# Substitutions in a minibinder against a DUF1476 family protein

The surface covered by the binder consisted mainly of one helix of the target, a DUF1476 family protein from Alphaproteobacteria, together with the preceding loop and part of another helix. The starting design, an 87-residue minibinder, met this mixture of hydrophobic and charged side chains with its helices 2 and 3. All structures were modelled, and every effect on binding is a prediction rather than a measurement.

Target sequence: MYNPDLDEIEMQTQDQIIARRNLRLGIWAGMRLGFRGERLSQYAQDVMAADYRLPGPDDVIEKITDDFEDRGVDYPIDLIRLEMQRLERQVRAELSATD

Starting design: SLLKIFMKELAKIINEGIAEIKKVVKKNGKISKEELKNIAIRMFLKYDALWDKVMEIVKDAKLREKIEEELSEAFNDAIDKILEKYK

Predicted structure:
Amino acid sequence: MYNPDLDEIEMQTQDQIIARRNLRLGIWAGMRLGFRGERLSQYAQDVMAADYRLPGPDDVIEKITDDFEDRGVDYPIDLIRLEMQRLERQVRAELSATD
Amino acid sequence: SLLKIFMKELAKIINEGIAEIKKVVKKNGKISKEELKNIAIRMFLKYDALWDKVMEIVKDAKLREKIEEELSEAFNDAIDKILEKYK
Repeated sequence: MYNPDLDEIEMQTQDQIIARRNLRLGIWAGMRLGFRGERLSQYAQDVMAADYRLPGPDDVIEKITDDFEDRGVDYPIDLIRLEMQRLERQVRAELSATD
Repeated sequence: SLLKIFMKELAKIINEGIAEIKKVVKKNGKISKEELKNIAIRMFLKYDALWDKVMEIVKDAKLREKIEEELSEAFNDAIDKILEKYK
């Protein structure tokens, strides 16, 4: 009953979800930092690069929190976590809609 | 239109959050960062539940994307303004 091909597909799908979530979260955070255009795109790539795939999303949240603090953006960490969760659910729904 | 309906529900969420903040400020003269955070969290959770309704009702991917763009822009703008105004 175990099918290793299905497990591999599920892991690849999860990696795609996480990458897309981090890209969107990076854009969201970069806009709160005042970045636009090319600078915003680069920031989003930097956020994606912060994901070391340690247990949970802490590396990405830590980067965004540090960057907000460095630029004087007073945004509660709990709201950043909620936005990340919302974006992940959104990406999952979008991938399901493609058949 | 479905977009107008969902935007009206979002406006209700935002207005209720602002009313909660104003009630605290009227009673206490100010609002703490913790109180403001807790109100914003409740607003976010209601916004997240509104998105669940959009996902359930709207099956067309292009319309869904447009609704998400409009709702998220309005919600994030409201949160940004609230956090700046009451910091």

Each trial made one substitution in the template, meaning the best design so far, and only improvements were carried forward.

## Trial 1: I79E

Binder I79, on helix 3, rested against target Y75. With I79E, binding was expected to fall far below that of the template. No reliable binding mode emerged, probably because a carboxylate is costly to bury against an aromatic ring.

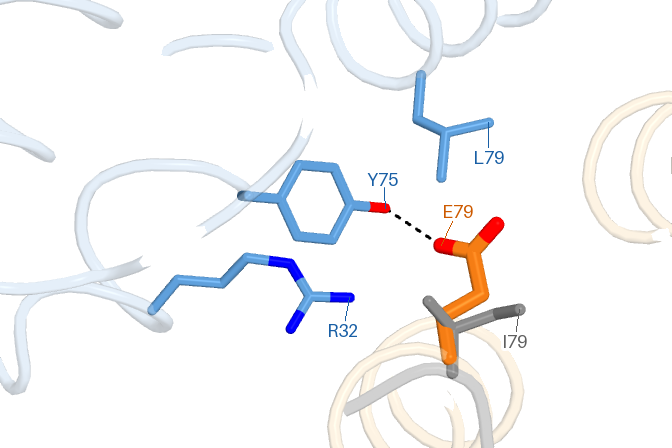
I79E beside target R32, Y75 and L79, with the old side chain gray, the new one orange and target residues blue. These views use one predicted model apiece and draw its polar contacts as dashes; the description keeps to bonds found in a majority of the models.

## Trial 2: F44M

Binder F44, on helix 2, lay against target L82, E83 and R86. The predicted effect of F44M on affinity was severely detrimental. The complex became uncertain, suggesting that flexible methionine could not replace the broad, rigid ring.

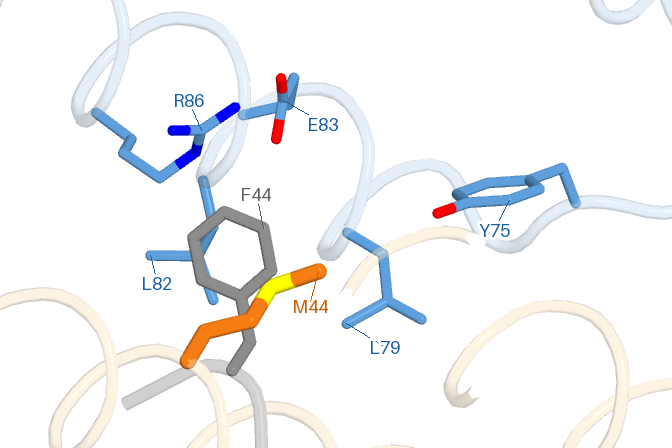
F44M with target Y75, L79, L82, E83 and R86.

## Trial 3: K33E

Binder K33, on helix 2, formed a salt bridge with target D74. Under K33E, interaction was predicted to be disfavoured. The glutamate sat near D74, probably turning attraction into repulsion. Binder Y47 gained a hydrogen bond to target R86, but helix 3 lost contacts with target W28, Y75 and P76, and binder E68 approached the similarly charged target E94.

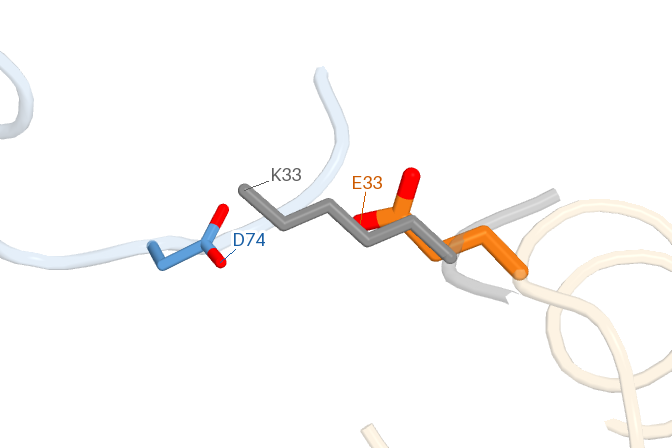
K33E with target D74.

## Trial 4: F44L

F44L put a branched aliphatic group in place of the ring touching target L82, E83 and R86. Binding was expected to decrease sharply. The binder could not be placed with confidence, which implied that hydrophobicity alone was insufficient here.

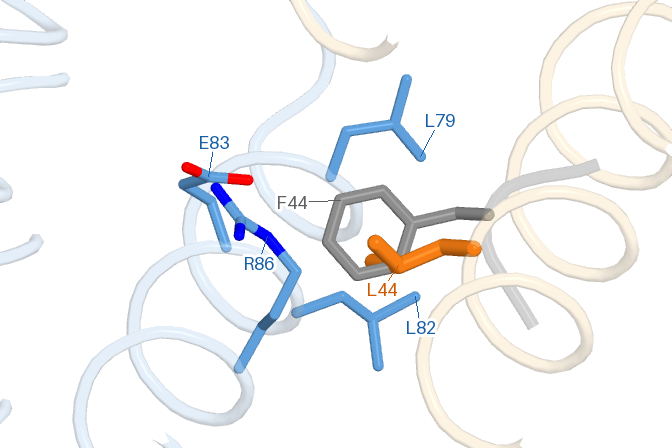
F44L with target L79, L82, E83 and R86.

## Trial 5: Y47G

Y47G removed a helix 2 side chain that leaned on target R86. Essentially no effect on affinity was expected, and the template was kept. Glycine made no lasting contact, and contacts with target W28 and Y75 were lost. However, binder W51 now touched R86 and binder S72 hydrogen-bonded to it, which may have compensated.

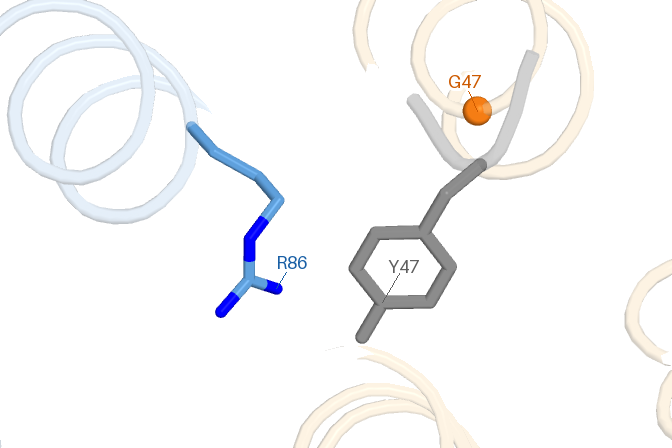
Y47G with target R86.

## Trial 6: Y47L

Y47L exchanged the same tyrosine, adjoining target R86, for leucine. Interaction was predicted to be strongly disfavoured, and no dependable arrangement was found. Since glycine had been tolerated, loss of the ring was an inadequate explanation; leucine perhaps obstructed compensation by its neighbours.

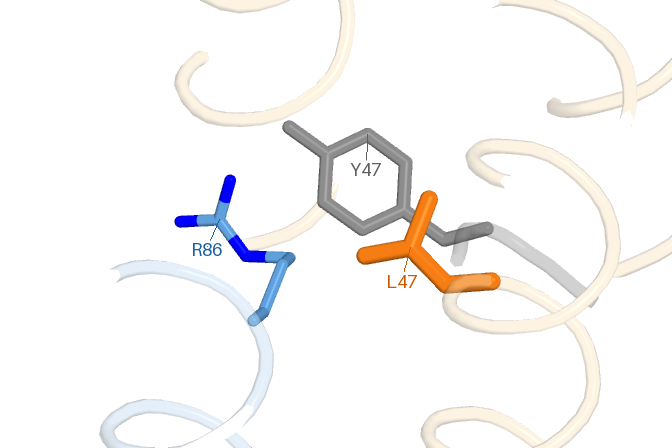
Y47L with target R86.

## Trial 7: F44I

F44I introduced a β-branched residue where phenylalanine covered target L82, E83 and R86. Binding was expected to drop steeply. As with methionine and leucine, the complex was unresolved, pointing to a need for the ring's size and flat shape.

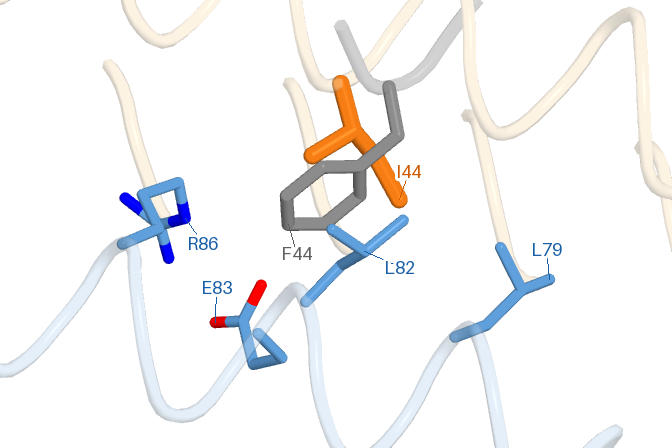
F44I with target L79, L82, E83 and R86.

## Trial 8: I41W

Binder I41, on helix 2, made a hydrophobic contact with target L82. The computed effect of I41W on affinity was highly detrimental. No convincing complex formed, possibly because the bulky indole held the helices apart.

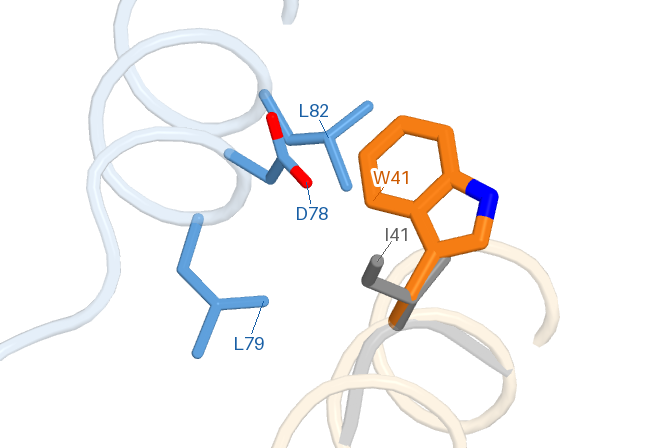
I41W laid onto the template's pose, with target D78, L79 and L82.

## Trial 9: E68R

Binder E68, on helix 3, formed a salt bridge with target R86 and both touched and hydrogen-bonded to target Q90. Under E68R, modelled interaction was heavily disfavoured. The binder's placement became unreliable, plausibly because the long, positive side chain repelled R86.

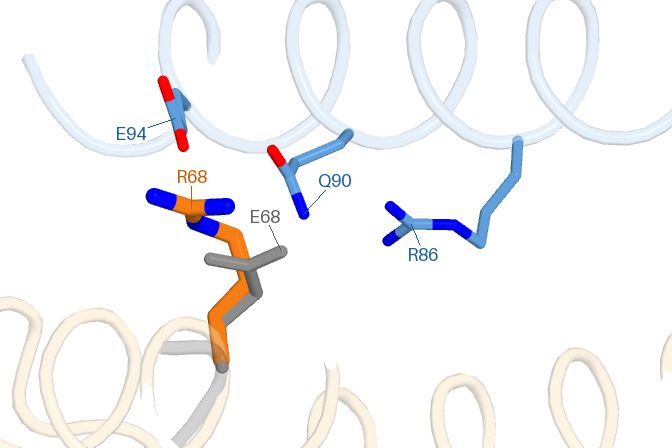
E68R laid onto the template's pose, with target R86, Q90 and E94.

## Trial 10: L83Y

Binder L83, on helix 3, nestled against Y75 and P76 in the target loop. With L83Y, binding was expected to weaken greatly. No trustworthy orientation remained, perhaps because the larger ring fitted the loop poorly.

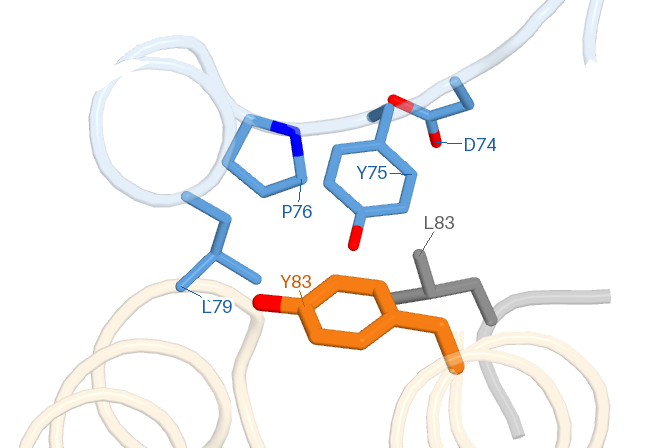
L83Y with target D74, Y75, P76 and L79.

## Trial 11: L83K

L83K placed a charge where leucine met target Y75 and P76. The predicted effect on affinity was very damaging. Despite the nearby acidic target D74, no clear complex emerged; lysine presumably failed to reproduce leucine's compact, nonpolar contact.

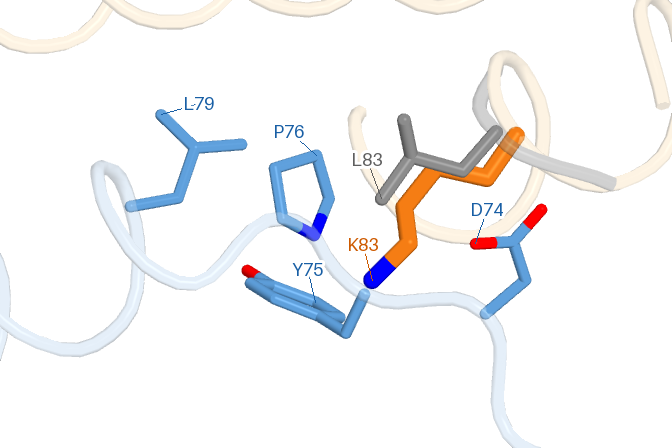
L83K laid onto the template's pose, with target D74, Y75, P76 and L79.

## Trial 12: L83M

L83M replaced the leucine against target Y75 and P76 with an unbranched hydrophobic residue. Interaction was computed to be strongly disfavoured. The binding mode was again uncertain, and the three replacements together suggested that leucine's particular shape mattered.

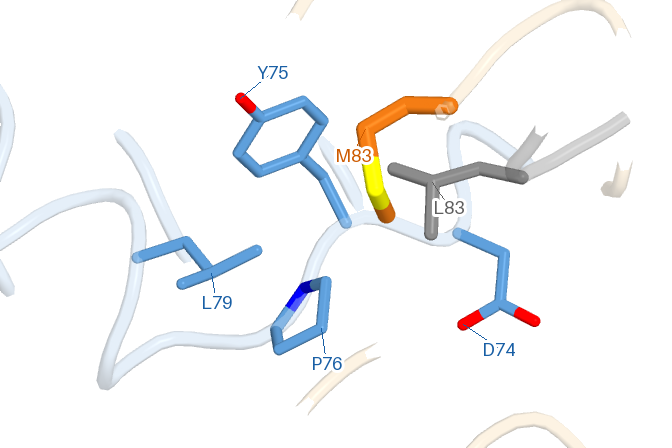
L83M with target D74, Y75, P76 and L79.

## Trial 13: Y47D

Y47D put an acid where tyrosine touched target R86. Binding was expected to fall far short of the template's. The model established neither a reliable complex nor a new salt bridge. Unlike glycine, aspartate may have carried a desolvation cost while hindering neighbouring side chains.

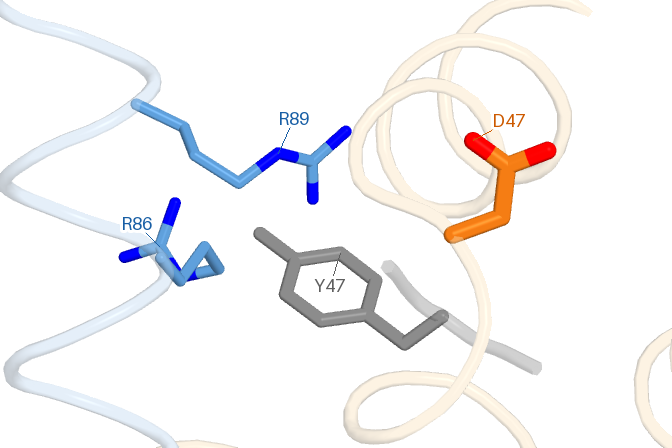
Y47D laid onto the template's pose, with target R86 and R89.

## Trial 14: E68Q

E68Q neutralised the glutamate that engaged target R86 and Q90. The predicted effect on affinity was beneficial, and this variant became the template. Glutamine only grazed target Q90 and E94, while binder W51 settled against target R86. That contact, perhaps with less repulsion from E94, seemed to outweigh the lost salt bridge.

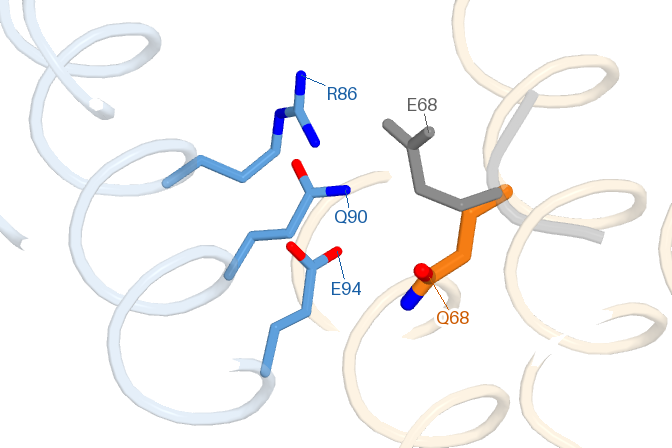
E68Q with target R86, Q90 and E94.

## Trial 15: R64Q

Binder R64, on helix 3 of the new template, had no persistent contact with the target. Under R64Q, interaction was predicted to be greatly disfavoured. Glutamine made no persistent contact either, so the contacts left this result unexplained.

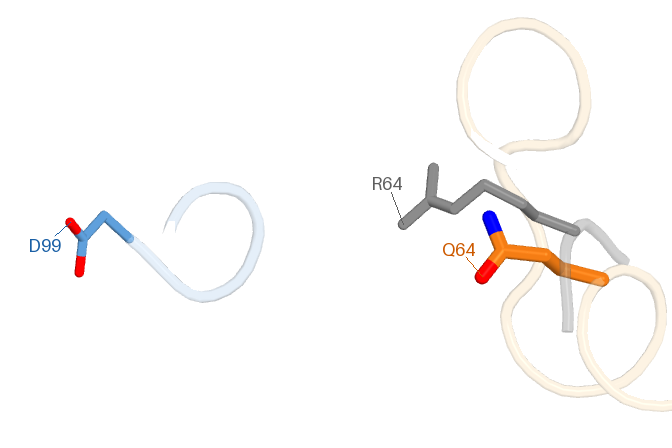
R64Q with target D99.

## Trial 16: N76W

Binder N76, on helix 3, hydrogen-bonded to target W28. With N76W, binding was expected to increase, and the substitution joined E68Q in the template. The indole lay against target W28, Y75 and E83, probably burying more surface than asparagine could. Binder D80 gained a hydrogen bond to target Y75, while binder M55 lost contact with target A93.

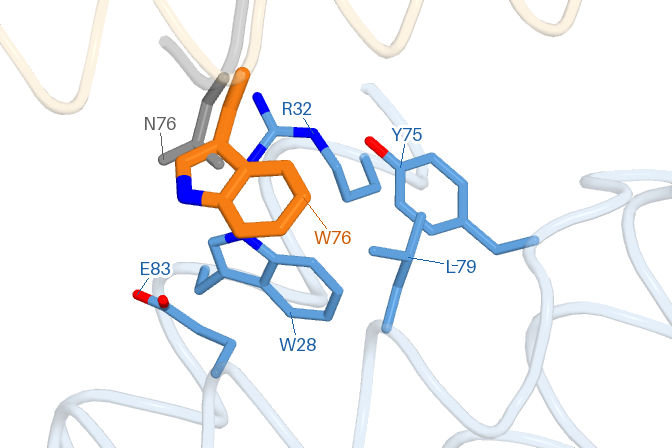
N76W with target W28, R32, Y75, L79 and E83.

## Trial 17: D80L

Binder D80, on helix 3, lay against target R32 and Y75, forming a salt bridge and a hydrogen bond respectively. D80L was expected to leave affinity about level and was not retained. Leucine kept contact with Y75, while binder E73 touched target M31 and took over the bridge to R32, which binder W76 also reached. These gains may have offset the losses, which included binder K33's bridge to target D74 and binder I41's contact with target D78.

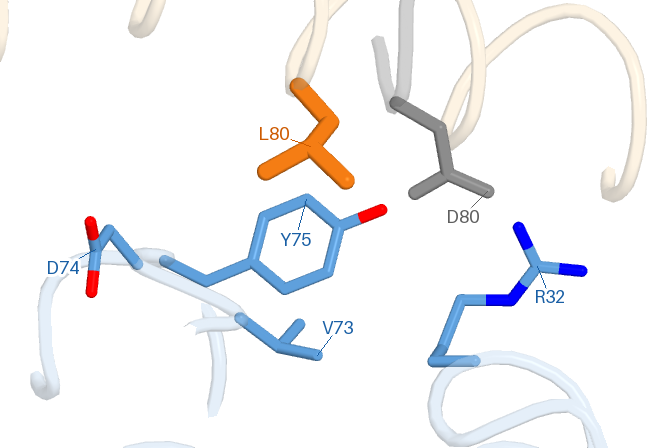
D80L with target R32, V73, D74 and Y75.

## The design with E68Q and N76W

The best design carried E68Q and N76W. It was predicted to bind far better than the starting design, with a confidently modelled interface.

Final design: SLLKIFMKELAKIINEGIAEIKKVVKKNGKISKEELKNIAIRMFLKYDALWDKVMEIVKDAKLREKIQEELSEAFWDAIDKILEKYK

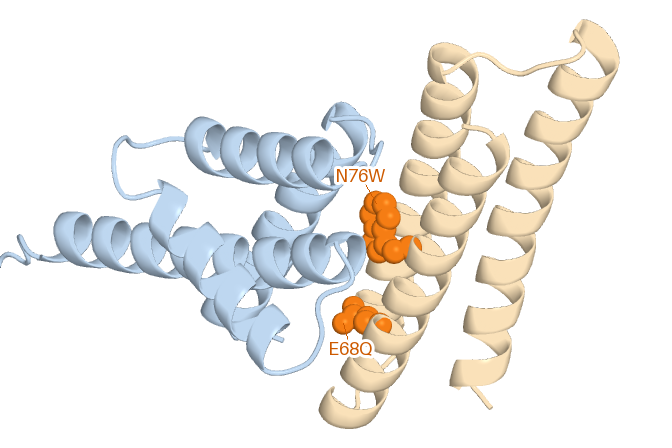
The final complex, with the target pale blue, the binder pale orange and the side chains changed by E68Q and N76W as orange spheres.

The predictions favoured a closely fitted hydrophobic centre: aromatic F44 and compact I41 of the binder around target L82, and aliphatic I79 and L83 against the target loop at Y75 and P76. They also favoured a large aromatic residue at binder position 76, beside target W28 and Y75, and neutral glutamine at 68, with binder W51 lying against target R86 and Q90.

Complementary charges bordered this centre. Binder K33 and K37 paired with target D74 and D78, and binder D48 and D52 with target R89, although only K33 among these was tested. Binder position 80 accepted aspartate or leucine, and position 47 accepted tyrosine or glycine but neither leucine nor aspartate.

The binder changes to avoid, according to the predictions, were non-aromatic replacements of F44, a bulky ring at 41, acids at 33 or 79, arginine at 68 and even a conservative exchange of L83. Keeping binder R64 was also favoured, although no stable contact accounted for its role.